How does a small helical protein hold on to a surface where oily side chains lie among polar and charged ones? It has to cover the nonpolar patches without stranding groups that would otherwise bond to water. That is the problem posed by a mostly helical site on an ArsR family transcriptional regulator, the target for this ranked series of variants of a 69-residue minibinder. All structures and changes in binding described here are computed, and none was measured at the bench.

Target sequence: MSETDRHPTADVRQPEPPLPEESGLTLEEYLAMQQAIGHPTRFRILRTIVANDELSASDLKAAVDVESHNFHYHLDELVDVGLVDKRQRRTADSHGFYTYYRPTAMGSGILEHGVEELMRREREFNDAYS

Starting binder sequence: SEAAEEVRRLLEMLPDFERNFAEQFEDILKTDGANDPEFLRFFFSLRPALLELFAEKIRAIIERAERAS

Structure prediction before any mutation:
Amino acid sequence: MSETDRHPTADVRQPEPPLPEESGLTLEEYLAMQQAIGHPTRFRILRTIVANDELSASDLKAAVDVESHNFHYHLDELVDVGLVDKRQRRTADSHGFYTYYRPTAMGSGILEHGVEELMRREREFNDAYS
Amino acid sequence: SEAAEEVRRLLEMLPDFERNFAEQFEDILKTDGANDPEFLRFFFSLRPALLELFAEKIRAIIERAERAS
């Protein structure tokens, strides 16, 4: 099975978020995301979330085949750097809420397109220059 | 110049990030990740991506300085 690229066809008008005048802040955020995903447990967690679109914490822990006694710590690290989104859903059956996790656009992108995103930006720069 | 100072600050960050990458790998060696070829391939793809990110940021600084002049 090929790893199929995600090709959203929606008209995404994404002005990049306003960057501070100090360019190092955006670089630091990007590097924090890369450092977070450069851990085997967090890599496997993110892959599992992406493969399943969304999961509760217990379903995710059951699906991830890793030795980890700090599973929730690793999951929280991915949330903290913006690679995973922690959400709550109201359930009529339980009269309460349950927590589930989804990948963010950056989480999907860094896992599948990190190098490709950098090359895409460089291609845009080269086209403008040549 | 302001652009030259911005570039210098970025270049001063690079040794710290390279050190952090090496330290991350030493930590990986203590885990079952050291025996996961898919993870290792992904992990080592991050270093070229990091270097390209620095290059892209430097090009952006230079471009801004050229437009302002």

The binder meets the target with two helices. Each design is compared with its parent, the best design up to that point. Residues belong to the binder unless marked as the target's.

## Design 1: Phe17

What does methionine in place of Phe17, in the first helix, do to binding?

Prediction: Binding is expected to stay about the same, and the parent is kept. Both side chains rest against target Leu31, which suggests that a flexible nonpolar chain can stand in for the aromatic ring.

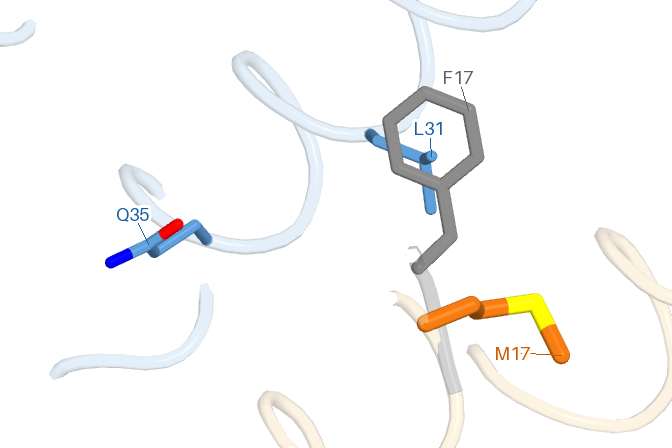
Methionine (orange) in place of Phe17 (gray), with target Leu31 and Gln35 in blue. In every panel, a dashed line is a polar contact in that particular model; the description keeps to bonds found in a majority of the models.

## Design 2: Glu56

How does the binder fare with glutamine in place of Glu56, in the second helix?

Prediction: It is predicted to bind more tightly and becomes the parent. Glutamate has no lasting contact, whereas glutamine grazes target Met119 and Arg123, and neighboring Lys57 gains a hydrogen bond to the backbone of target Leu25. A neutral amide may be easier than a charge to bring alongside methionine.

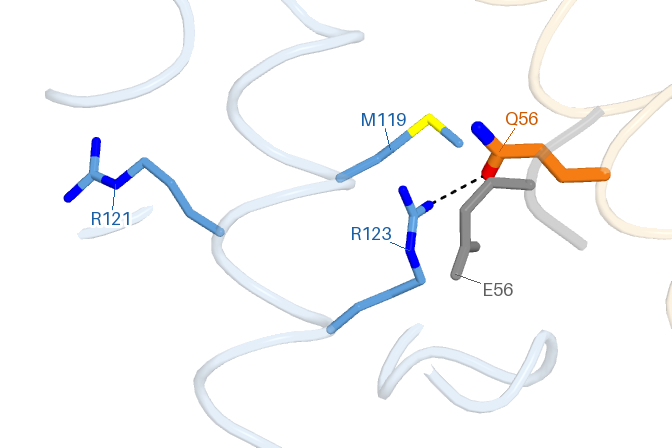
Glutamine in place of Glu56, with target Met119, Arg121 and Arg123.

## Design 3: Phe21

What follows from proline in place of Phe21, within the first helix?

Prediction: Far weaker binding is expected. Phe21 only brushes target Gln34, yet the proline variant cannot be placed reliably on the target. Proline lacks the backbone hydrogen that a helix needs, so a distorted helix is a likelier cause than the loss of that light contact.

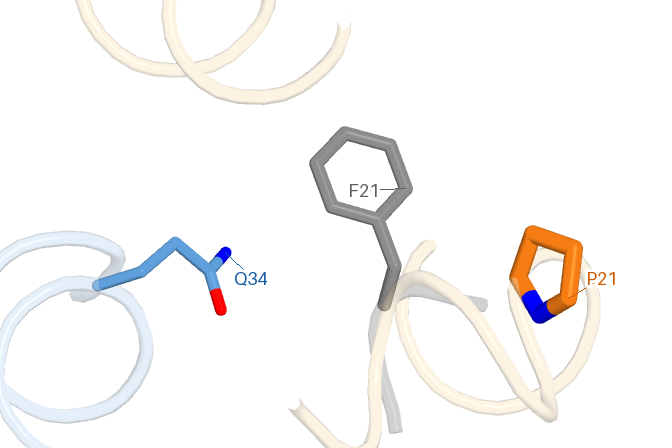
Proline in place of Phe21, overlaid on the parent's pose near target Gln34.

## Design 4: Phe42

Does leucine in place of Phe42, in the second helix, change binding?

Prediction: This design is predicted to bind more weakly. The ring reaches target Ile37, Phe43, Ile110 and Leu111, while leucine keeps only target Ile37 and Phe43. Although also hydrophobic, leucine seems too small to span this nonpolar cluster.

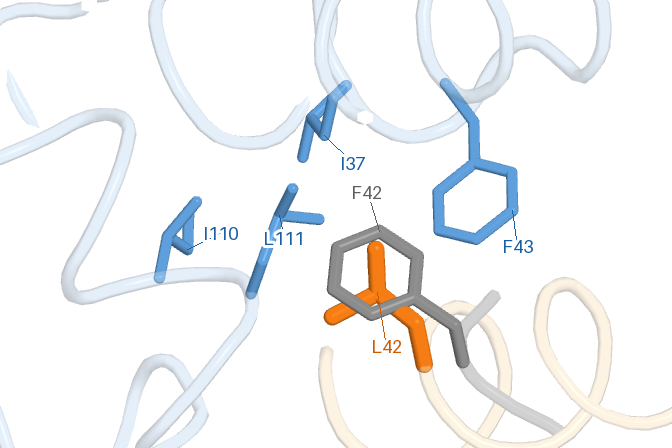
Leucine in place of Phe42, with target Ile37, Phe43, Ile110 and Leu111.

## Design 5: Phe17

What happens with asparagine in place of Phe17?

Prediction: The modelled binding weakens. Asparagine still meets target Leu31, but Gln24 loses its hydrogen bond to target Gln34, and Leu53 parts from target Met119. Since methionine is tolerated here, the position probably needs nonpolar bulk, which a short amide cannot offer.

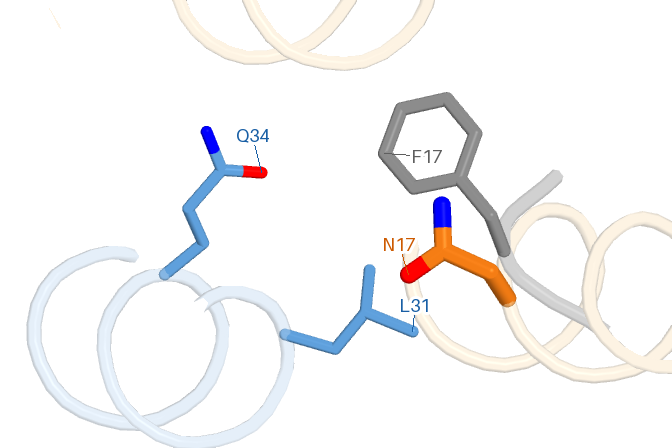
Asparagine in place of Phe17, with target Leu31 and Gln34.

## Design 6: Phe43

What is the effect of serine in place of Phe43, in the binder's second helix?

Prediction: The variant is predicted to bind far more weakly. In the parent, the ring lies over target Gly38; with serine, no dependable bound arrangement emerges. Glycine has no side chain and leaves a hollow on a helix, which a broad nonpolar ring presumably covers much better than a small polar group.

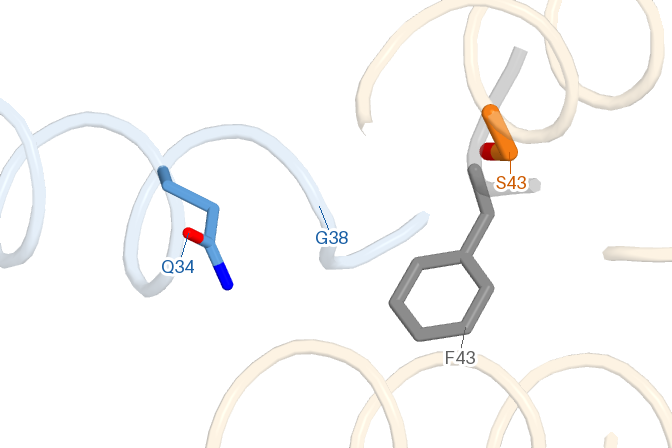
Serine in place of the binder's Phe43, with target Gln34 and Gly38.

## Design 7: Leu50

How does glutamine in place of Leu50, midway along the second helix, compare with the parent?

Prediction: It is expected to bind more weakly. Leucine sits against target Leu31 and Gln34, while glutamine retains only the former. Gln24 and Leu46 also lose touch with target Gln34, suggesting that a polar group here unsettles the surrounding fit.

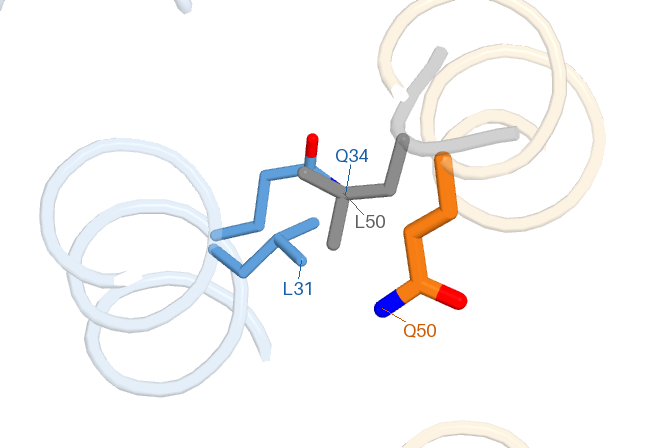
Glutamine in place of Leu50 near target Leu31 and Gln34, with the parent overlaid on the new pose.

## Design 8: Phe42 and Glu52

What if leucine in place of Phe42 comes with aspartate in place of Glu52, on the same helix?

Prediction: Weaker binding is predicted for the pair. Leucine again gives up target Ile110 and Leu111, and neither acid at position 52 has a lasting contact. Hydrogen bonds from Gln24 to target Gln34 and from Lys57 to the backbone of target Leu25 also disappear. Design 4 suggests that the leucine is enough to explain the decline.

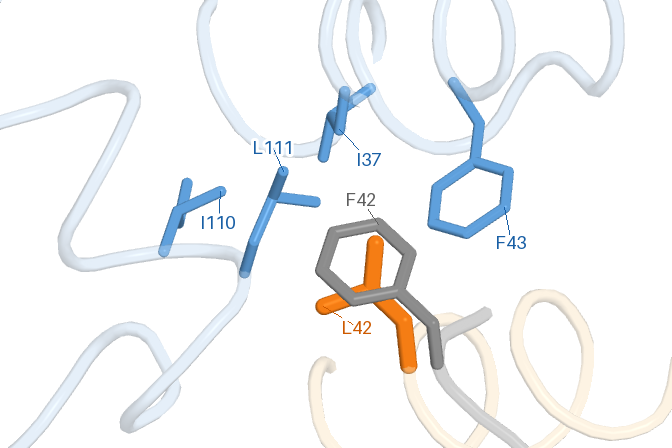
Leucine in place of Phe42, beside target Ile37, Phe43, Ile110 and Leu111.

## Design 9: Phe43

How does the binder respond to histidine in place of Phe43?

Prediction: Computed binding falls sharply. Where phenylalanine covers target Gly38, histidine leaves the binder's placement uncertain. A ring alone is evidently insufficient: together with serine, this smaller, more polar ring points to a need for size and hydrophobicity.

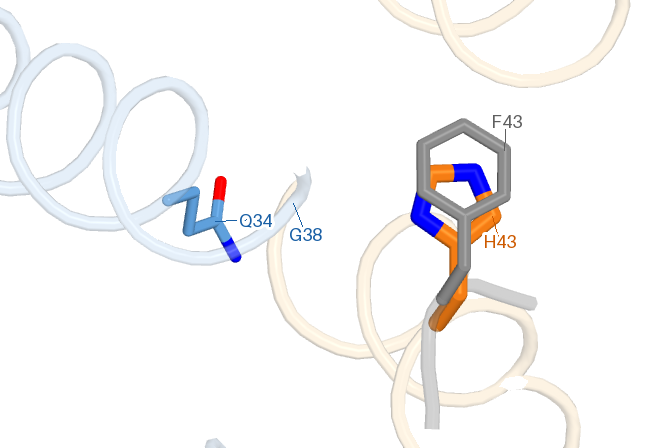
Histidine in place of the binder's Phe43, with target Gln34 and Gly38.

## Design 10: Glu63

What does arginine in place of Glu63, late in the second helix, do?

Prediction: Modelled binding is essentially unchanged, so the parent stays. Glutamate has no regular partner on the target, while arginine forms a salt bridge with target Glu21. Meanwhile Gln24 loses its hydrogen bond to target Gln34. The changes may cancel, or a salt bridge open to water may simply be worth little.

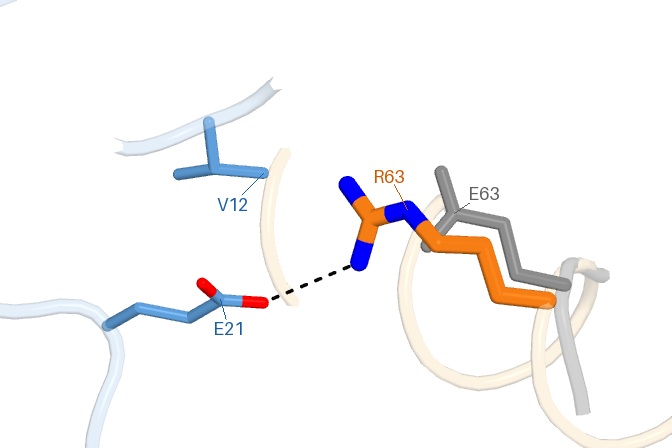
Arginine in place of Glu63 near target Val12 and Glu21, with the parent overlaid on the new pose.

## Design 11: Phe39 and Leu53

What comes of tyrosine in place of Phe39 and lysine in place of Leu53, both in the second helix?

Prediction: This design is predicted to bind far more weakly, and it has no reliable placement. In the parent, Phe39 nestles against target Gly38, His39, Pro40 and Phe43, and Leu53 against target Leu27, Tyr30 and Met119. A hydroxyl could crowd the first patch and a charge could be costly in the second, but their effects cannot be separated.

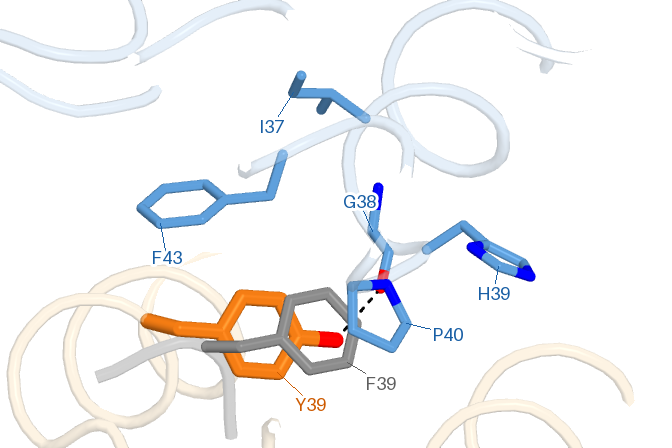
Tyrosine in place of Phe39, with target Ile37, Gly38, His39, Pro40 and Phe43.

## Design 12: Glu5 and Glu26

What comes of arginine in place of both Glu5 and Glu26, in the first helix?

Prediction: The variant is predicted to bind more tightly, and both substitutions carry forward. Neither position keeps in contact with the target before or after, but Arg9 gains a salt bridge with target Glu28. The shift toward positive charge may suit the target's acidic residues or free Arg9 from pairing within its own helix. Neither substitution can be credited alone.

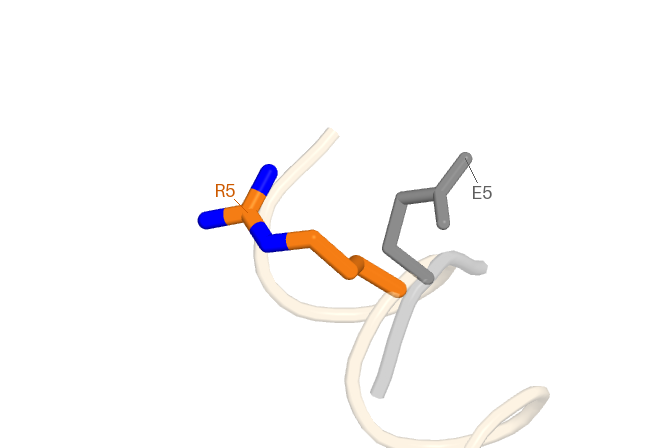
Arginine in place of Glu5, with the parent overlaid on the new pose and no target residue near enough to draw.

## Design 13: Gln24

Does aspartate in place of Gln24, in the first helix, alter binding?

Prediction: Much weaker binding is expected. Glutamine hydrogen-bonds to target Gln34 and to the backbone of target Gln35 and Gly38. Aspartate merely skims target Gln35, and the bridge from Arg9 to target Glu28 is lost. The shorter, charged side chain cannot donate hydrogen bonds, which probably leaves it unable to serve these partners.

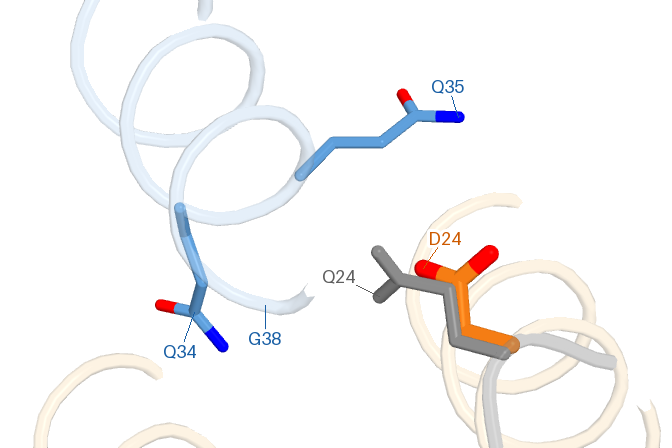
Aspartate in place of Gln24, with target Gln34, Gln35 and Gly38.

## Design 14: Arg9 and Phe39

How does a design fare with asparagine in place of Arg9, in the first helix, and isoleucine in place of Phe39?

Prediction: It is predicted to bind far more weakly, with no trustworthy bound structure. Asparagine lacks the charge that pairs Arg9 with target Glu28, and branched isoleucine may fit poorly where the flat ring meets target Gly38, His39, Pro40 and Phe43. Either substitution, or both, could be responsible.

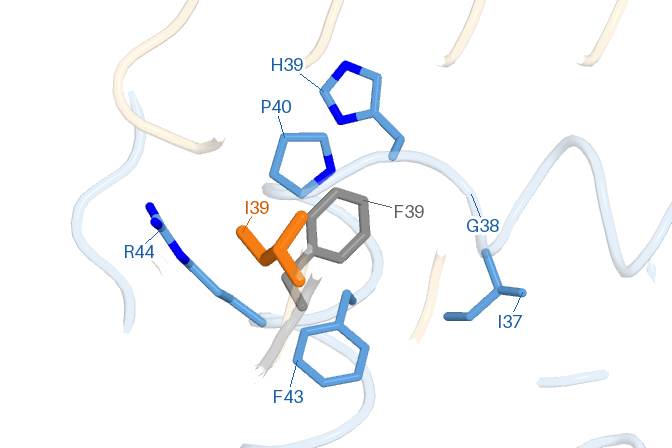
Isoleucine in place of Phe39, overlaid on the parent's pose near target Ile37, Gly38, His39, Pro40, Phe43 and Arg44.

## Design 15: Leu50 and Gln56

What happens with lysine in place of Leu50 and isoleucine in place of Gln56?

Prediction: Computed binding drops steeply, and the binder's position becomes uncertain. The parent sets Leu50 against target Leu31 and Gln34, and Gln56 against target Arg123. Burying a lysine charge is a plausible cause, given the result with glutamine at position 50, though isoleucine may contribute.

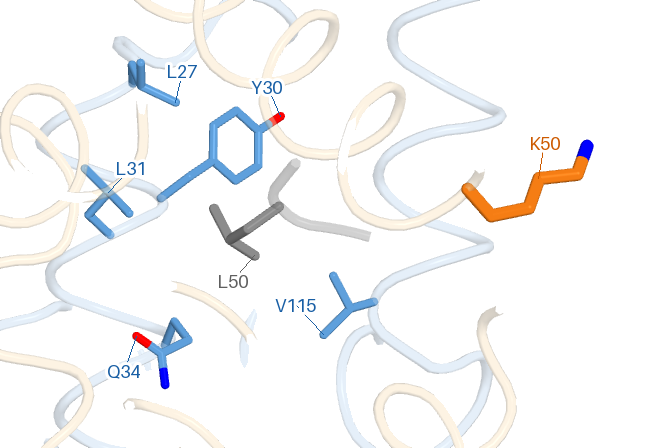
Lysine in place of Leu50, overlaid on the parent's pose near target Leu27, Tyr30, Leu31, Gln34 and Val115.

## Design 16: Glu38 and Phe43

What is the effect of glutamine in place of Glu38, early in the second helix, with asparagine in place of Phe43?

Prediction: The binder is expected to bind far more weakly and finds no convincing fit. Glu38 lies against target Phe43 and Arg47, forming a salt bridge with the latter that neutral glutamine cannot make. Asparagine removes the ring over target Gly38. The result echoes the other polar substitutions at position 43, so the value of the salt bridge remains unknown.

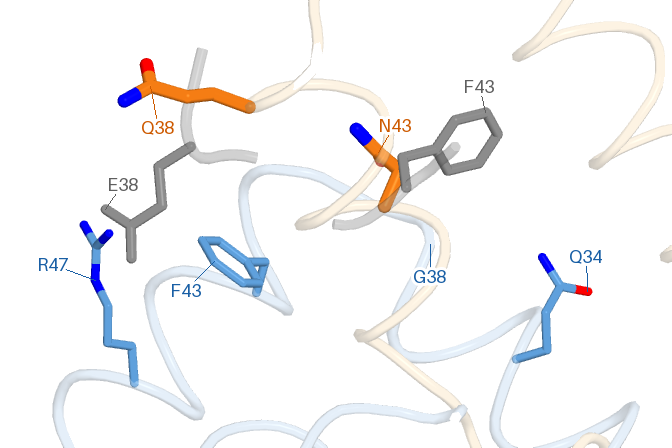
Glutamine in place of Glu38 and asparagine in place of Phe43, overlaid on the parent's pose near target Gln34, Gly38, Phe43 and Arg47.

## Design 17: Gln24 and Gln56

How do phenylalanine in place of Gln24 and asparagine in place of Gln56 affect binding?

Prediction: A large loss is predicted, with no dependable placement. Phenylalanine cannot reproduce glutamine's hydrogen bonds to target Gln34, Gln35 and Gly38, and the shorter asparagine may not reach target Arg123. Design 13 makes position 24 a likely contributor, although this pair does not isolate it.

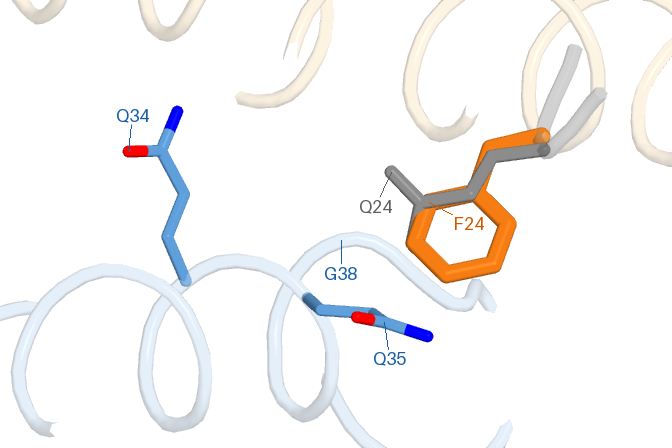
Phenylalanine in place of Gln24, with target Gln34, Gln35 and Gly38.

## Design 18: Pro15

What does arginine in place of Pro15, in the first helix, do to binding?

Prediction: This design is predicted to bind more tightly and replaces the parent. Neither residue has a lasting contact with the target, but nearby Phe17 now also rests on target Gln34. Removing proline may let the helix take a more regular shape, an indirect effect that the contacts alone cannot establish.

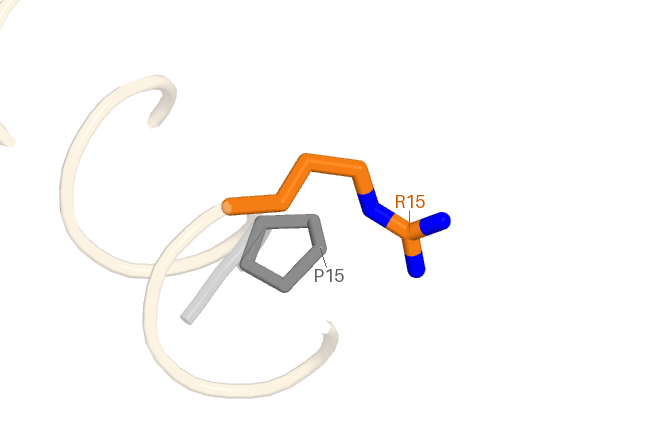
Arginine in place of Pro15, with no target residue near enough to draw.

## The best design

Design 18 ranks highest and is predicted to bind far more tightly than the starting binder, with a confidently modelled interface. It carries arginine in place of Glu5, Pro15 and Glu26, and glutamine in place of Glu56.

Its sequence: SEAAREVRRLLEMLRDFERNFAEQFRDILKTDGANDPEFLRFFFSLRPALLELFAQKIRAIIERAERAS

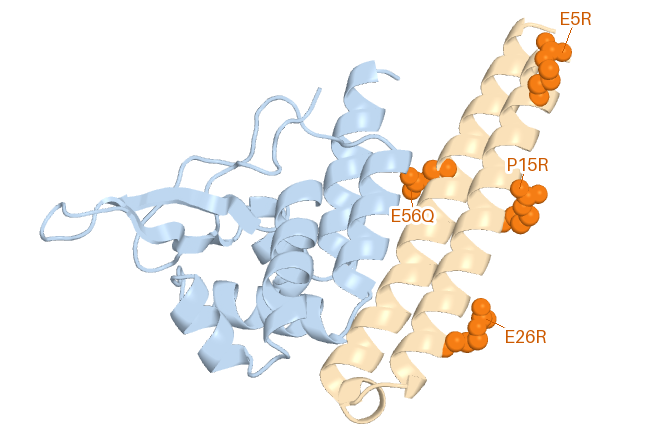
The whole final complex, with the target in pale blue, the binder in pale orange and side chains that differ from the start as orange spheres.

## What does this target want from a binder?

The predictions favor a hydrophobic face on the second helix. Phe39 and Phe43 cover the area around target Gly38, Phe42 spans the cluster that includes target Ile110 and Leu111, and Leu50 meets target Leu31 and Gln34. Leu46, Ala49, Leu53 and Phe54 extend this face, and salt bridges flank it in the final model, from Glu38 to target Arg47 and from Lys57 to target Glu122. On this face, only positions 42, 43 and 50 are backed by single substitutions.

On the first helix, the predictions favor a sizeable nonpolar side chain at position 17 and a hydrogen-bonding glutamine at position 24. Outside the main contacts, they favor glutamine over glutamate at position 56, arginine over proline at position 15, and arginines at positions 5 and 26 taken together. They argue against adding proline within a helix, shrinking the second helix's contact rings, putting polar or charged groups on the hydrophobic face, and giving up the amide of Gln24.